The target is a DUF6984 domain-containing protein from unclassified Bacteroidota.

Target sequence: MRKLYQKEKLLINCILEGKSHEYDIENLYVSEMNDGGMGSLYFIMEDKDEHYRKMGRMIVEKQFLDTDNVPILVSLNVDEDGYLFELDIWRADFGIILEYPTC

Starting nanobody, numbered sequentially along the chain: QVQLQESGGGSVQAGGSLRLSCVASGSTSSINLTDWYRQAPGKQRELVAGILSNGYIFYGDFVKGRFTISRDNAKNTVYLQMDSLKPEDTAVYYCAAKYRFSGGGYKQYWGHGTQVTVSS

Computed backbone of the complex, before any changes:
Amino acid sequence: MRKLYQKEKLLINCILEGKSHEYDIENLYVSEMNDGGMGSLYFIMEDKDEHYRKMGRMIVEKQFLDTDNVPILVSLNVDEDGYLFELDIWRADFGIILEYPTC
Amino acid sequence: QVQLQESGGGSVQAGGSLRLSCVASGSTSSINLTDWYRQAPGKQRELVAGILSNGYIFYGDFVKGRFTISRDNAKNTVYLQMDSLKPEDTAVYYCAAKYRFSGGGYKQYWGHGTQVTVSS
């Protein structure tokens, strides 16, 4: 469990754009997914047991290109109660992200 | 489960056109991405084109406007229109259906491939 890195904050704020004020990300804790090096994160809630939180819905999605022009898809998802749940990052070929997406 | 069947491959002279079809059957409503790859003998598989469930379309760099991907949701079919074909486009073309799950999980399903041969 750790706080967001600066590059992760920049990415999240970028894809949220006009919705950034609805989510306070500066003090959020995350854990890294074992997703083959694609960089996906769980958002941690200290007052909840994490294995009982359920995926609700995707609130934003944005596409980027990796350095070899393979698309990288980035989305933010909330749980069933509307709290940030995961940052999902994946390459279209399911390979390792070569360069972390930036706006 | 998703099953994919490619068709439309064959032999064509340089400058010609072919239209590939990828028909999906099974549990198709959850597919996040349908894309085309190609692989020539002794080469690595390379991305040709893709279409996301939200309709966003992308192409590999070598395409340079010569190929067009499209989708007919009523037929669960994704097409690849290939124009101005060159001998270097000779390859087996594969359709893939991909989906991404919460928690970083994923599945991908591949067709058996269809041969495209472009002669000079």

All structures and binding effects described here are computed, not measured, so they may be mistaken.

What does Q108E do in the binder's CDR3? Predicted affinity increases. Glutamate lies against target Phe94 just as glutamine does, and binder Phe58 picks up a contact with target Val70. The new negative charge has no evident partner, so the contacts do not clearly explain the gain. Q108E is carried forward.

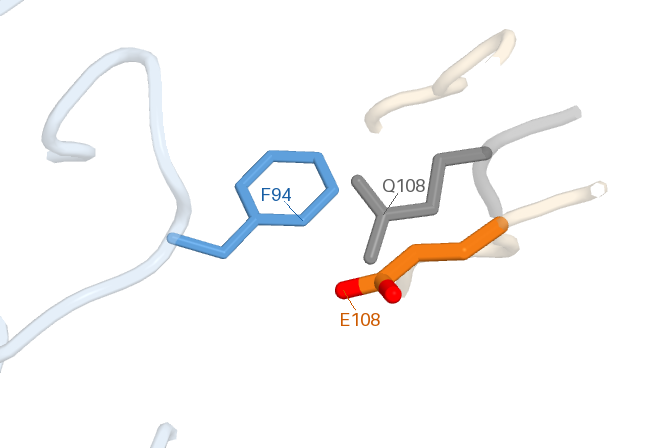
Q108E beside target Phe94, with the old side chain in gray, the new one in orange and the target in blue. The close-ups each come from a single predicted structure, whose polar contacts are dashed; the description keeps to bonds found in a majority of the models.

How does the CDR3 variant R100I/G103E/K107W/E108A compare with the best design so far? Predicted affinity decreases sharply, and the binder can no longer be placed reliably on the target. Before the change, binder Arg100 forms salt bridges with target Asp35 and Asp88, hydrogen bonds to Ser40 and the Ile89 backbone, and rests against Trp90. Isoleucine cannot supply those polar interactions. The backbone of binder Gly103 also bonds to target Tyr42 and Glu86, where an added acid might be repelled. Either loss could matter, but no single substitution is isolated.

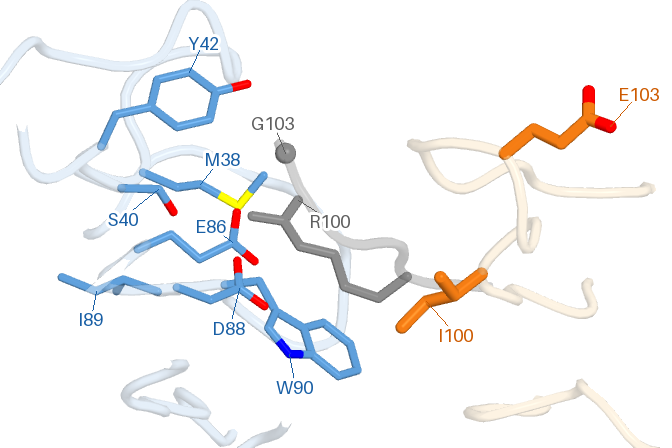
R100I/G103E laid onto the earlier design's pose, near target Ser40, Tyr42, Glu86, Asp88 and Trp90.

What follows from F58H/R100E/Y106F/E108S, spanning CDR2 and CDR3? This variant is expected to reduce affinity greatly, and its binding position is uncertain. In the best design so far, binder Phe58 covers target Val70, Pro71 and Ala92, while binder Tyr106 and Glu108 meet target Phe94. Histidine is a more polar partner for the first patch, and Glu100 would face the two aspartates that pair with arginine. Charge repulsion is a plausible cause, though the other substitutions may contribute.

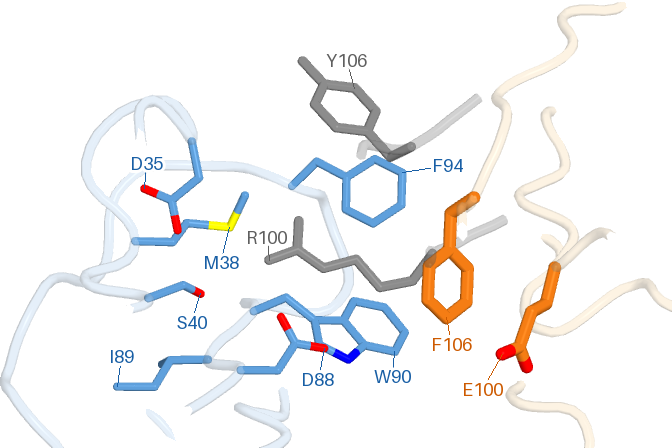
R100E/Y106F superimposed on the earlier design's pose, with target Asp35, Asp88, Trp90 and Phe94.

What happens with Y99G/R100P/G103Y/E108S in CDR3? There is a large decrease in predicted affinity, and no dependable model of the complex emerges. Binder Tyr99 only grazes target Phe94, but glycine there, proline next door and a bulky ring in place of Gly103 could all reshape the loop. Like the previous two variants, this one removes both Arg100 and Glu108. The arginine's rich contacts make its loss the stronger suspect, although that remains an inference.

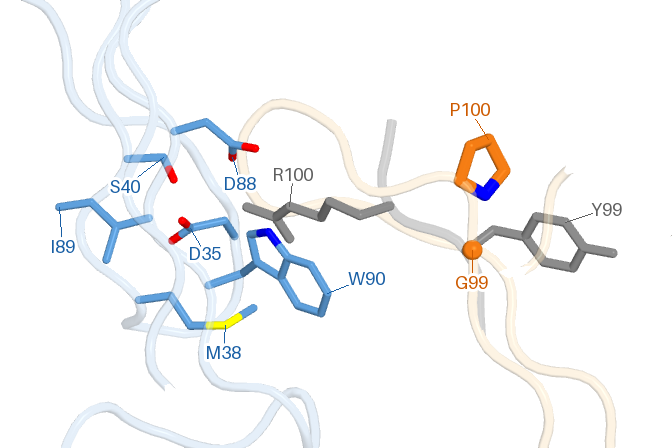
Y99G/R100P laid onto the earlier design's pose, near target Asp35, Ser40, Asp88 and Trp90.

Does K107F, also in CDR3, make a difference? Predicted affinity stays about the same. Lysine and phenylalanine alike only brush target Phe94. An aromatic ring generally needs a surface to bury itself against, and this position seems to offer little. Lys107 stays.

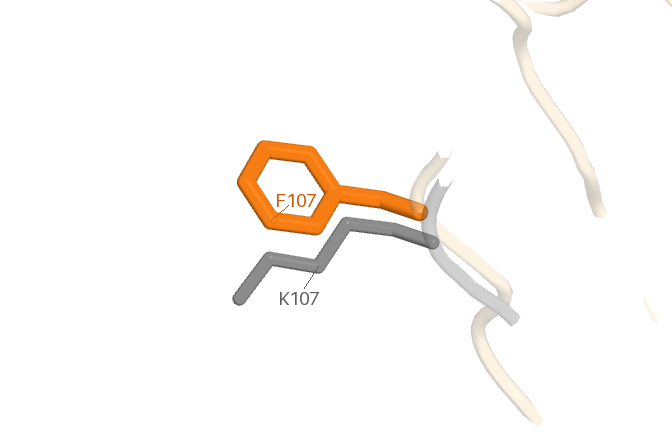
K107F, with no target residue close enough to be drawn.

How does S102D in CDR3 fare? It is expected to reduce affinity. Binder Ser102 touches target Met55 and hydrogen bonds to Glu86. Aspartate keeps the methionine contact, but replaces a hydroxyl that can donate a hydrogen bond with a negative charge close to the glutamate. The lost bond and the repulsion probably both count against it.

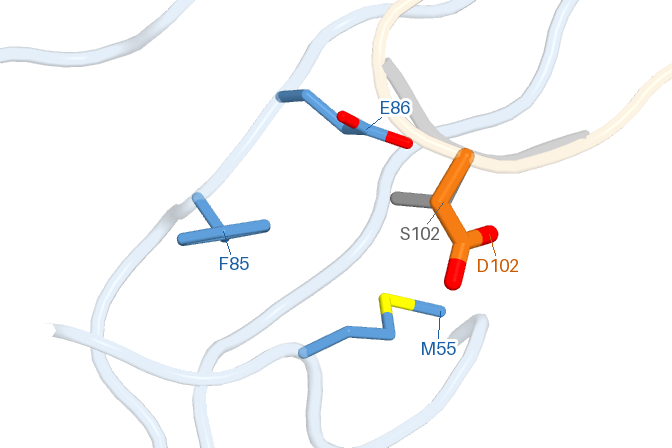
S102D with target Met55, Phe85 and Glu86.

What does G104K do a little further along the loop? Predicted affinity is essentially unchanged. Glycine makes marginal contact with target Met33 and Asp35, and lysine only just reaches Glu86. The backbone of binder Gly103 gains a hydrogen bond to target Asp88, while binder Asn32 loses contact with target Trp90 and binder Arg100 loses its links to target Asp35 and Ser40. These shifts may offset one another. Gly104 is retained.

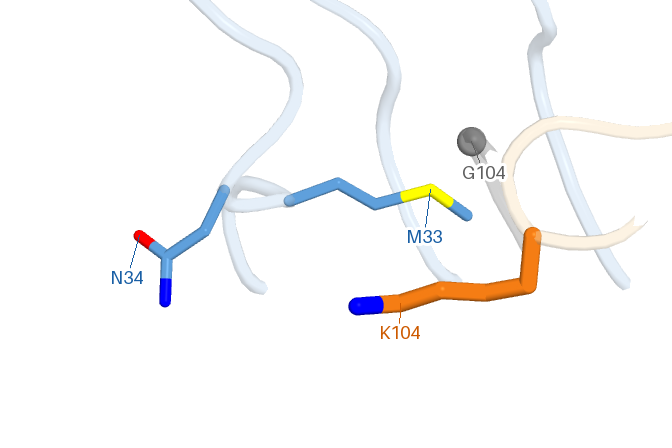
G104K near target Met33 and Asn34.

Back at CDR3 position 102, what is the effect of S102K? Predicted affinity decreases. Lysine still lies against target Met55, but the hydrogen bond to Glu86 disappears and no salt bridge replaces it. Since side chains of both charges do worse than serine, the site appears to favor a small hydroxyl at a suitable distance. A nearby acid does not guarantee that a lysine will pair with it.

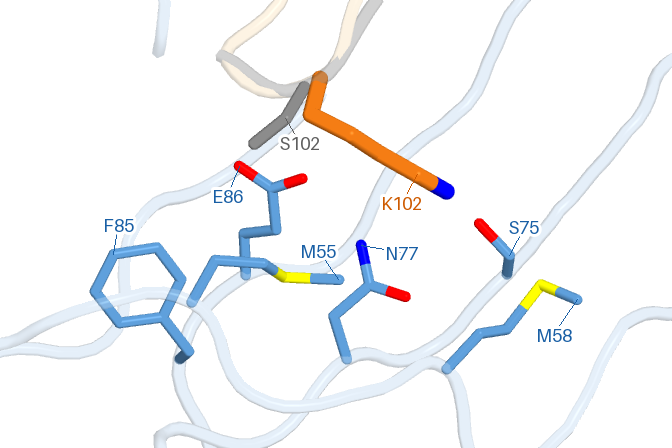
S102K among target residues including Met55, Phe85 and Glu86.

What comes of N32S in CDR1? Predicted affinity holds steady. Serine preserves asparagine's contact with target Trp90, and neighboring binder Leu33 now reaches that ring too. Either small polar side chain seems adequate here, and the best design so far keeps Asn32.

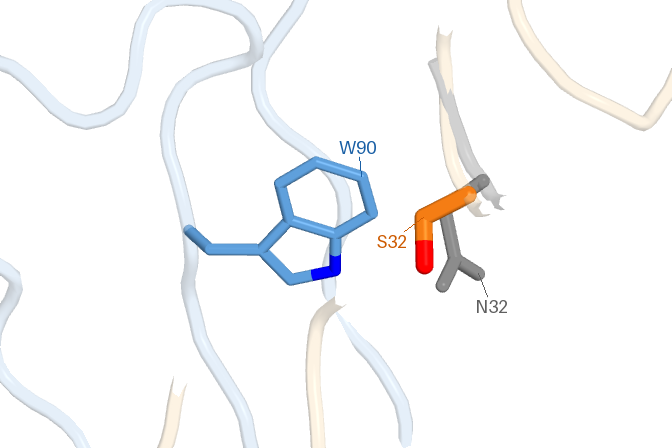
N32S beside target Trp90.

How does N54E in CDR2 affect the design? The substitution is expected to reduce affinity. Binder Asn54 hydrogen bonds to target Gln63, whereas glutamate hardly engages that residue. Glutamate is longer, charged and lacks the amide's hydrogen bond donor, so it probably fits this partner less well.

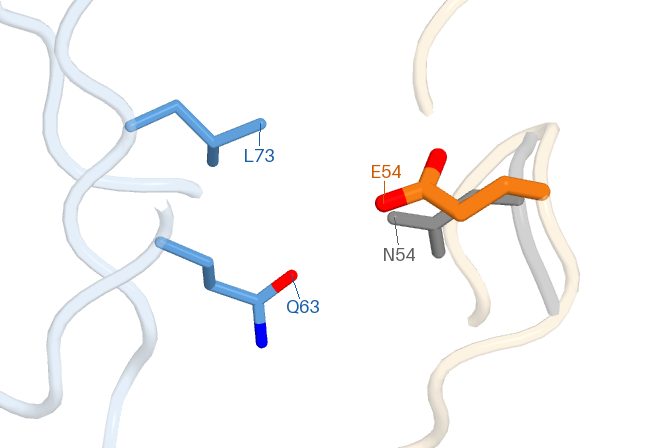
N54E with target Gln63 and Leu73.

What about F58K, also in CDR2? Predicted affinity decreases steeply, and the binder has no trustworthy placement. The Phe58 ring normally sits on the nonpolar patch formed by target Val70, Pro71 and Ala92. Lysine offers no broad, flat face, and its charge would be costly to bury there, which likely explains the result.

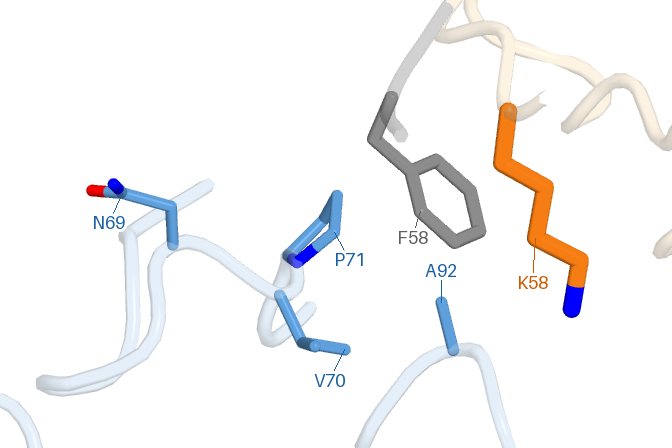
F58K near target Asn69, Val70, Pro71 and Ala92.

What does L33K do in CDR1? It is expected to reduce affinity severely, leaving the arrangement of the complex unresolved. Binder Leu33 makes a hydrophobic contact with target Ala92. A long, charged side chain presumably cannot fit against that small nonpolar residue while staying hydrated.

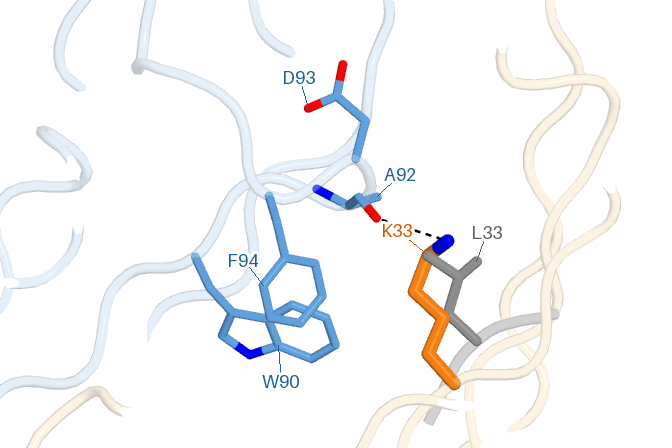
L33K with target Trp90, Ala92, Asp93 and Phe94.

How does the design respond to K98Y in CDR3? Predicted affinity increases greatly. Both side chains contact target Phe94, but tyrosine offers it an aromatic partner. Nearby, binder Leu33 gains contacts with target Trp90 and Phe94, and binder Leu52 also reaches Trp90. This fuller nonpolar packing appears to outweigh two losses: the salt bridge from binder Arg100 to target Asp35, and the contact of binder Glu108 with Phe94. K98Y joins Q108E in the best design so far.

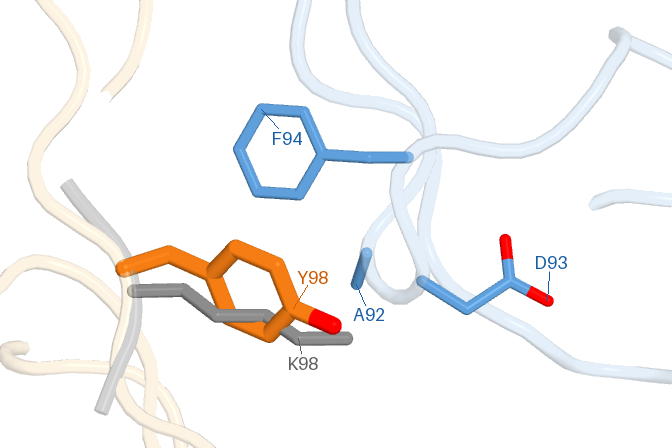
K98Y beside target Ala92, Asp93 and Phe94.

What results from L33T/Y98K/Y99I/Y106R, which alters CDR1 and CDR3 and returns position 98 to lysine? The combination is expected to enhance affinity. Binder Thr33 gives up leucine's contacts with target Trp90 and Phe94, but stays against Ala92 and hydrogen bonds to its backbone. The restored Lys98 still meets Phe94, and now also touches target Asp93 and bonds to its backbone. Binder Arg106 keeps tyrosine's contact with Phe94, adds a bond to that residue's backbone and reaches target Met38. Ile99 only skims Phe94, where Tyr99 had no steady contact.

Elsewhere, binder Leu52 gains target Ala92, and the two contacts lost with K98Y return. The run of hydrogen bonds along the target backbone from Ala92 to Phe94 is a plausible source of the gain, but no substitution can take the credit alone. All four are carried forward.

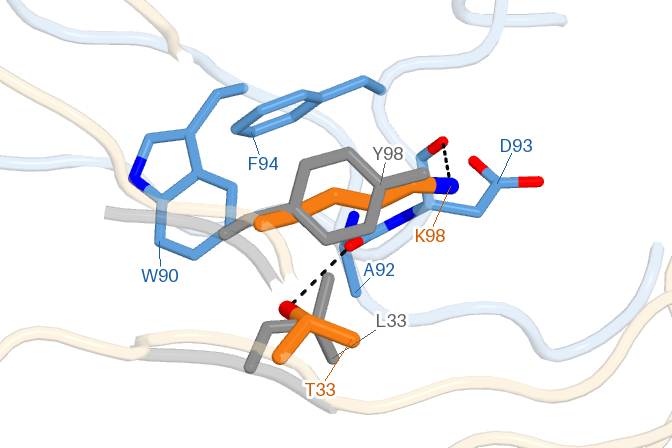
L33T/Y98K with target Trp90, Ala92, Asp93 and Phe94.

In this background, what does F58R do in CDR2? A large decrease in predicted affinity follows. Arginine keeps the contact with target Pro71 but loses Val70 and Ala92. The disturbance spreads: binder Thr33 and Lys98 lose their hydrogen bonds to the target backbone, and binder Leu52 parts from Ala92. Together with F58K, this suggests that the patch prefers a hydrophobic ring to a flexible cation, and that Phe58 helps hold neighboring contacts in place.

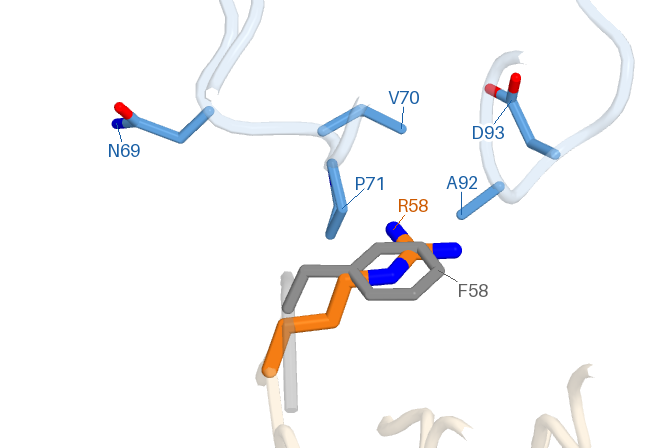
F58R near target Val70, Pro71, Ala92 and Asp93.

What is the effect of D35K in the binder's CDR1? It is expected to reduce affinity greatly, and no convincing bound structure is obtained. Binder Asp35 makes only faint contact with target Ala92 and Asp93, so direct contacts do not explain a change this large. One possibility is that lysine crowds or repels nearby binder residues such as Lys98.

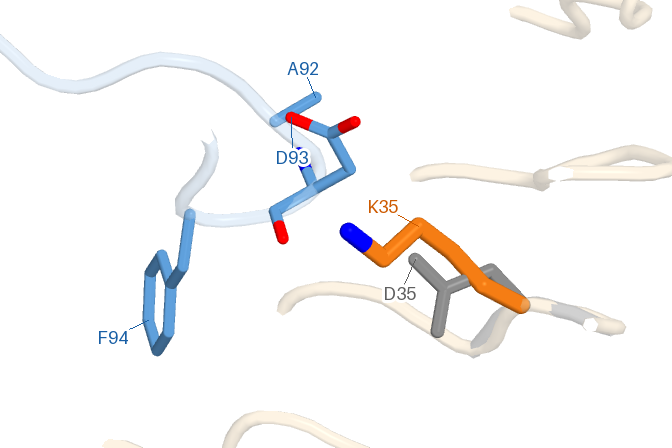
Binder D35K laid onto the earlier design's pose, near target Ala92, Asp93 and Phe94.

How does I99Q in CDR3 compare? Predicted affinity shows no appreciable change. Glutamine, like isoleucine, sits at the fringe of target Phe94. That polar and nonpolar side chains do about equally well suggests a minor role at the interface. Ile99 stays.

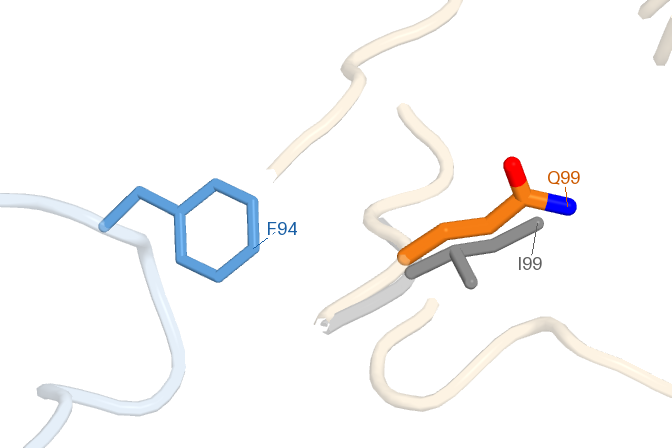
I99Q near target Phe94.

The best design overall carries L33T/Y99I/Y106R/Q108E relative to the start. Its predicted affinity is far higher than the starting nanobody's, and its interface is modelled with confidence.

Final sequence: QVQLQESGGGSVQAGGSLRLSCVASGSTSSINTTDWYRQAPGKQRELVAGILSNGYIFYGDFVKGRFTISRDNAKNTVYLQMDSLKPEDTAVYYCAAKIRFSGGGRKEYWGHGTQVTVSS

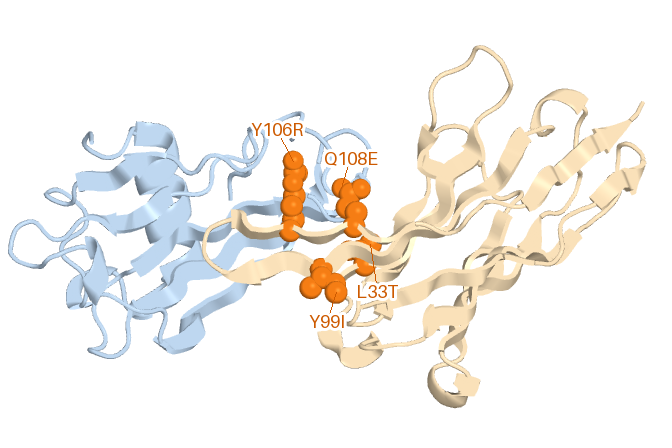
The whole final complex, with the target in pale blue, the binder in pale orange and side chains that differ from the start as orange spheres.

The predictions favor a binder that covers this target's nonpolar surface and hydrogen bonds to the backbone beside it. In CDR2, that means aromatic Phe58 over target Val70, Pro71 and Ala92, flanked by Leu52 against target Leu73 and Trp90 and by Tyr56 against target Leu65 and Pro71. Along target Ala92 to Phe94, the favored set is a small hydroxyl at binder position 33 and long, basic hydrogen bond donors at 98 and 106, joined by framework Tyr37. Tyrosine at 98 is also favorable in the earlier background, and glutamate is preferred to glutamine at 108.

On the acidic part of the site, the models favor binder Arg100 facing target Asp35 and Asp88, although it is only ever replaced alongside other residues. Target Glu86 is served by the small hydroxyl of binder Ser102 and the backbone of Gly103, and target Gln63 by the neutral amide of binder Asn54. The predictions argue against lysine at binder positions 33 and 35, a positive charge at 58, glutamate at 54 and either charge at 102. The single substitutions tried at 32, 99, 104 and 107 leave predicted affinity about where it is.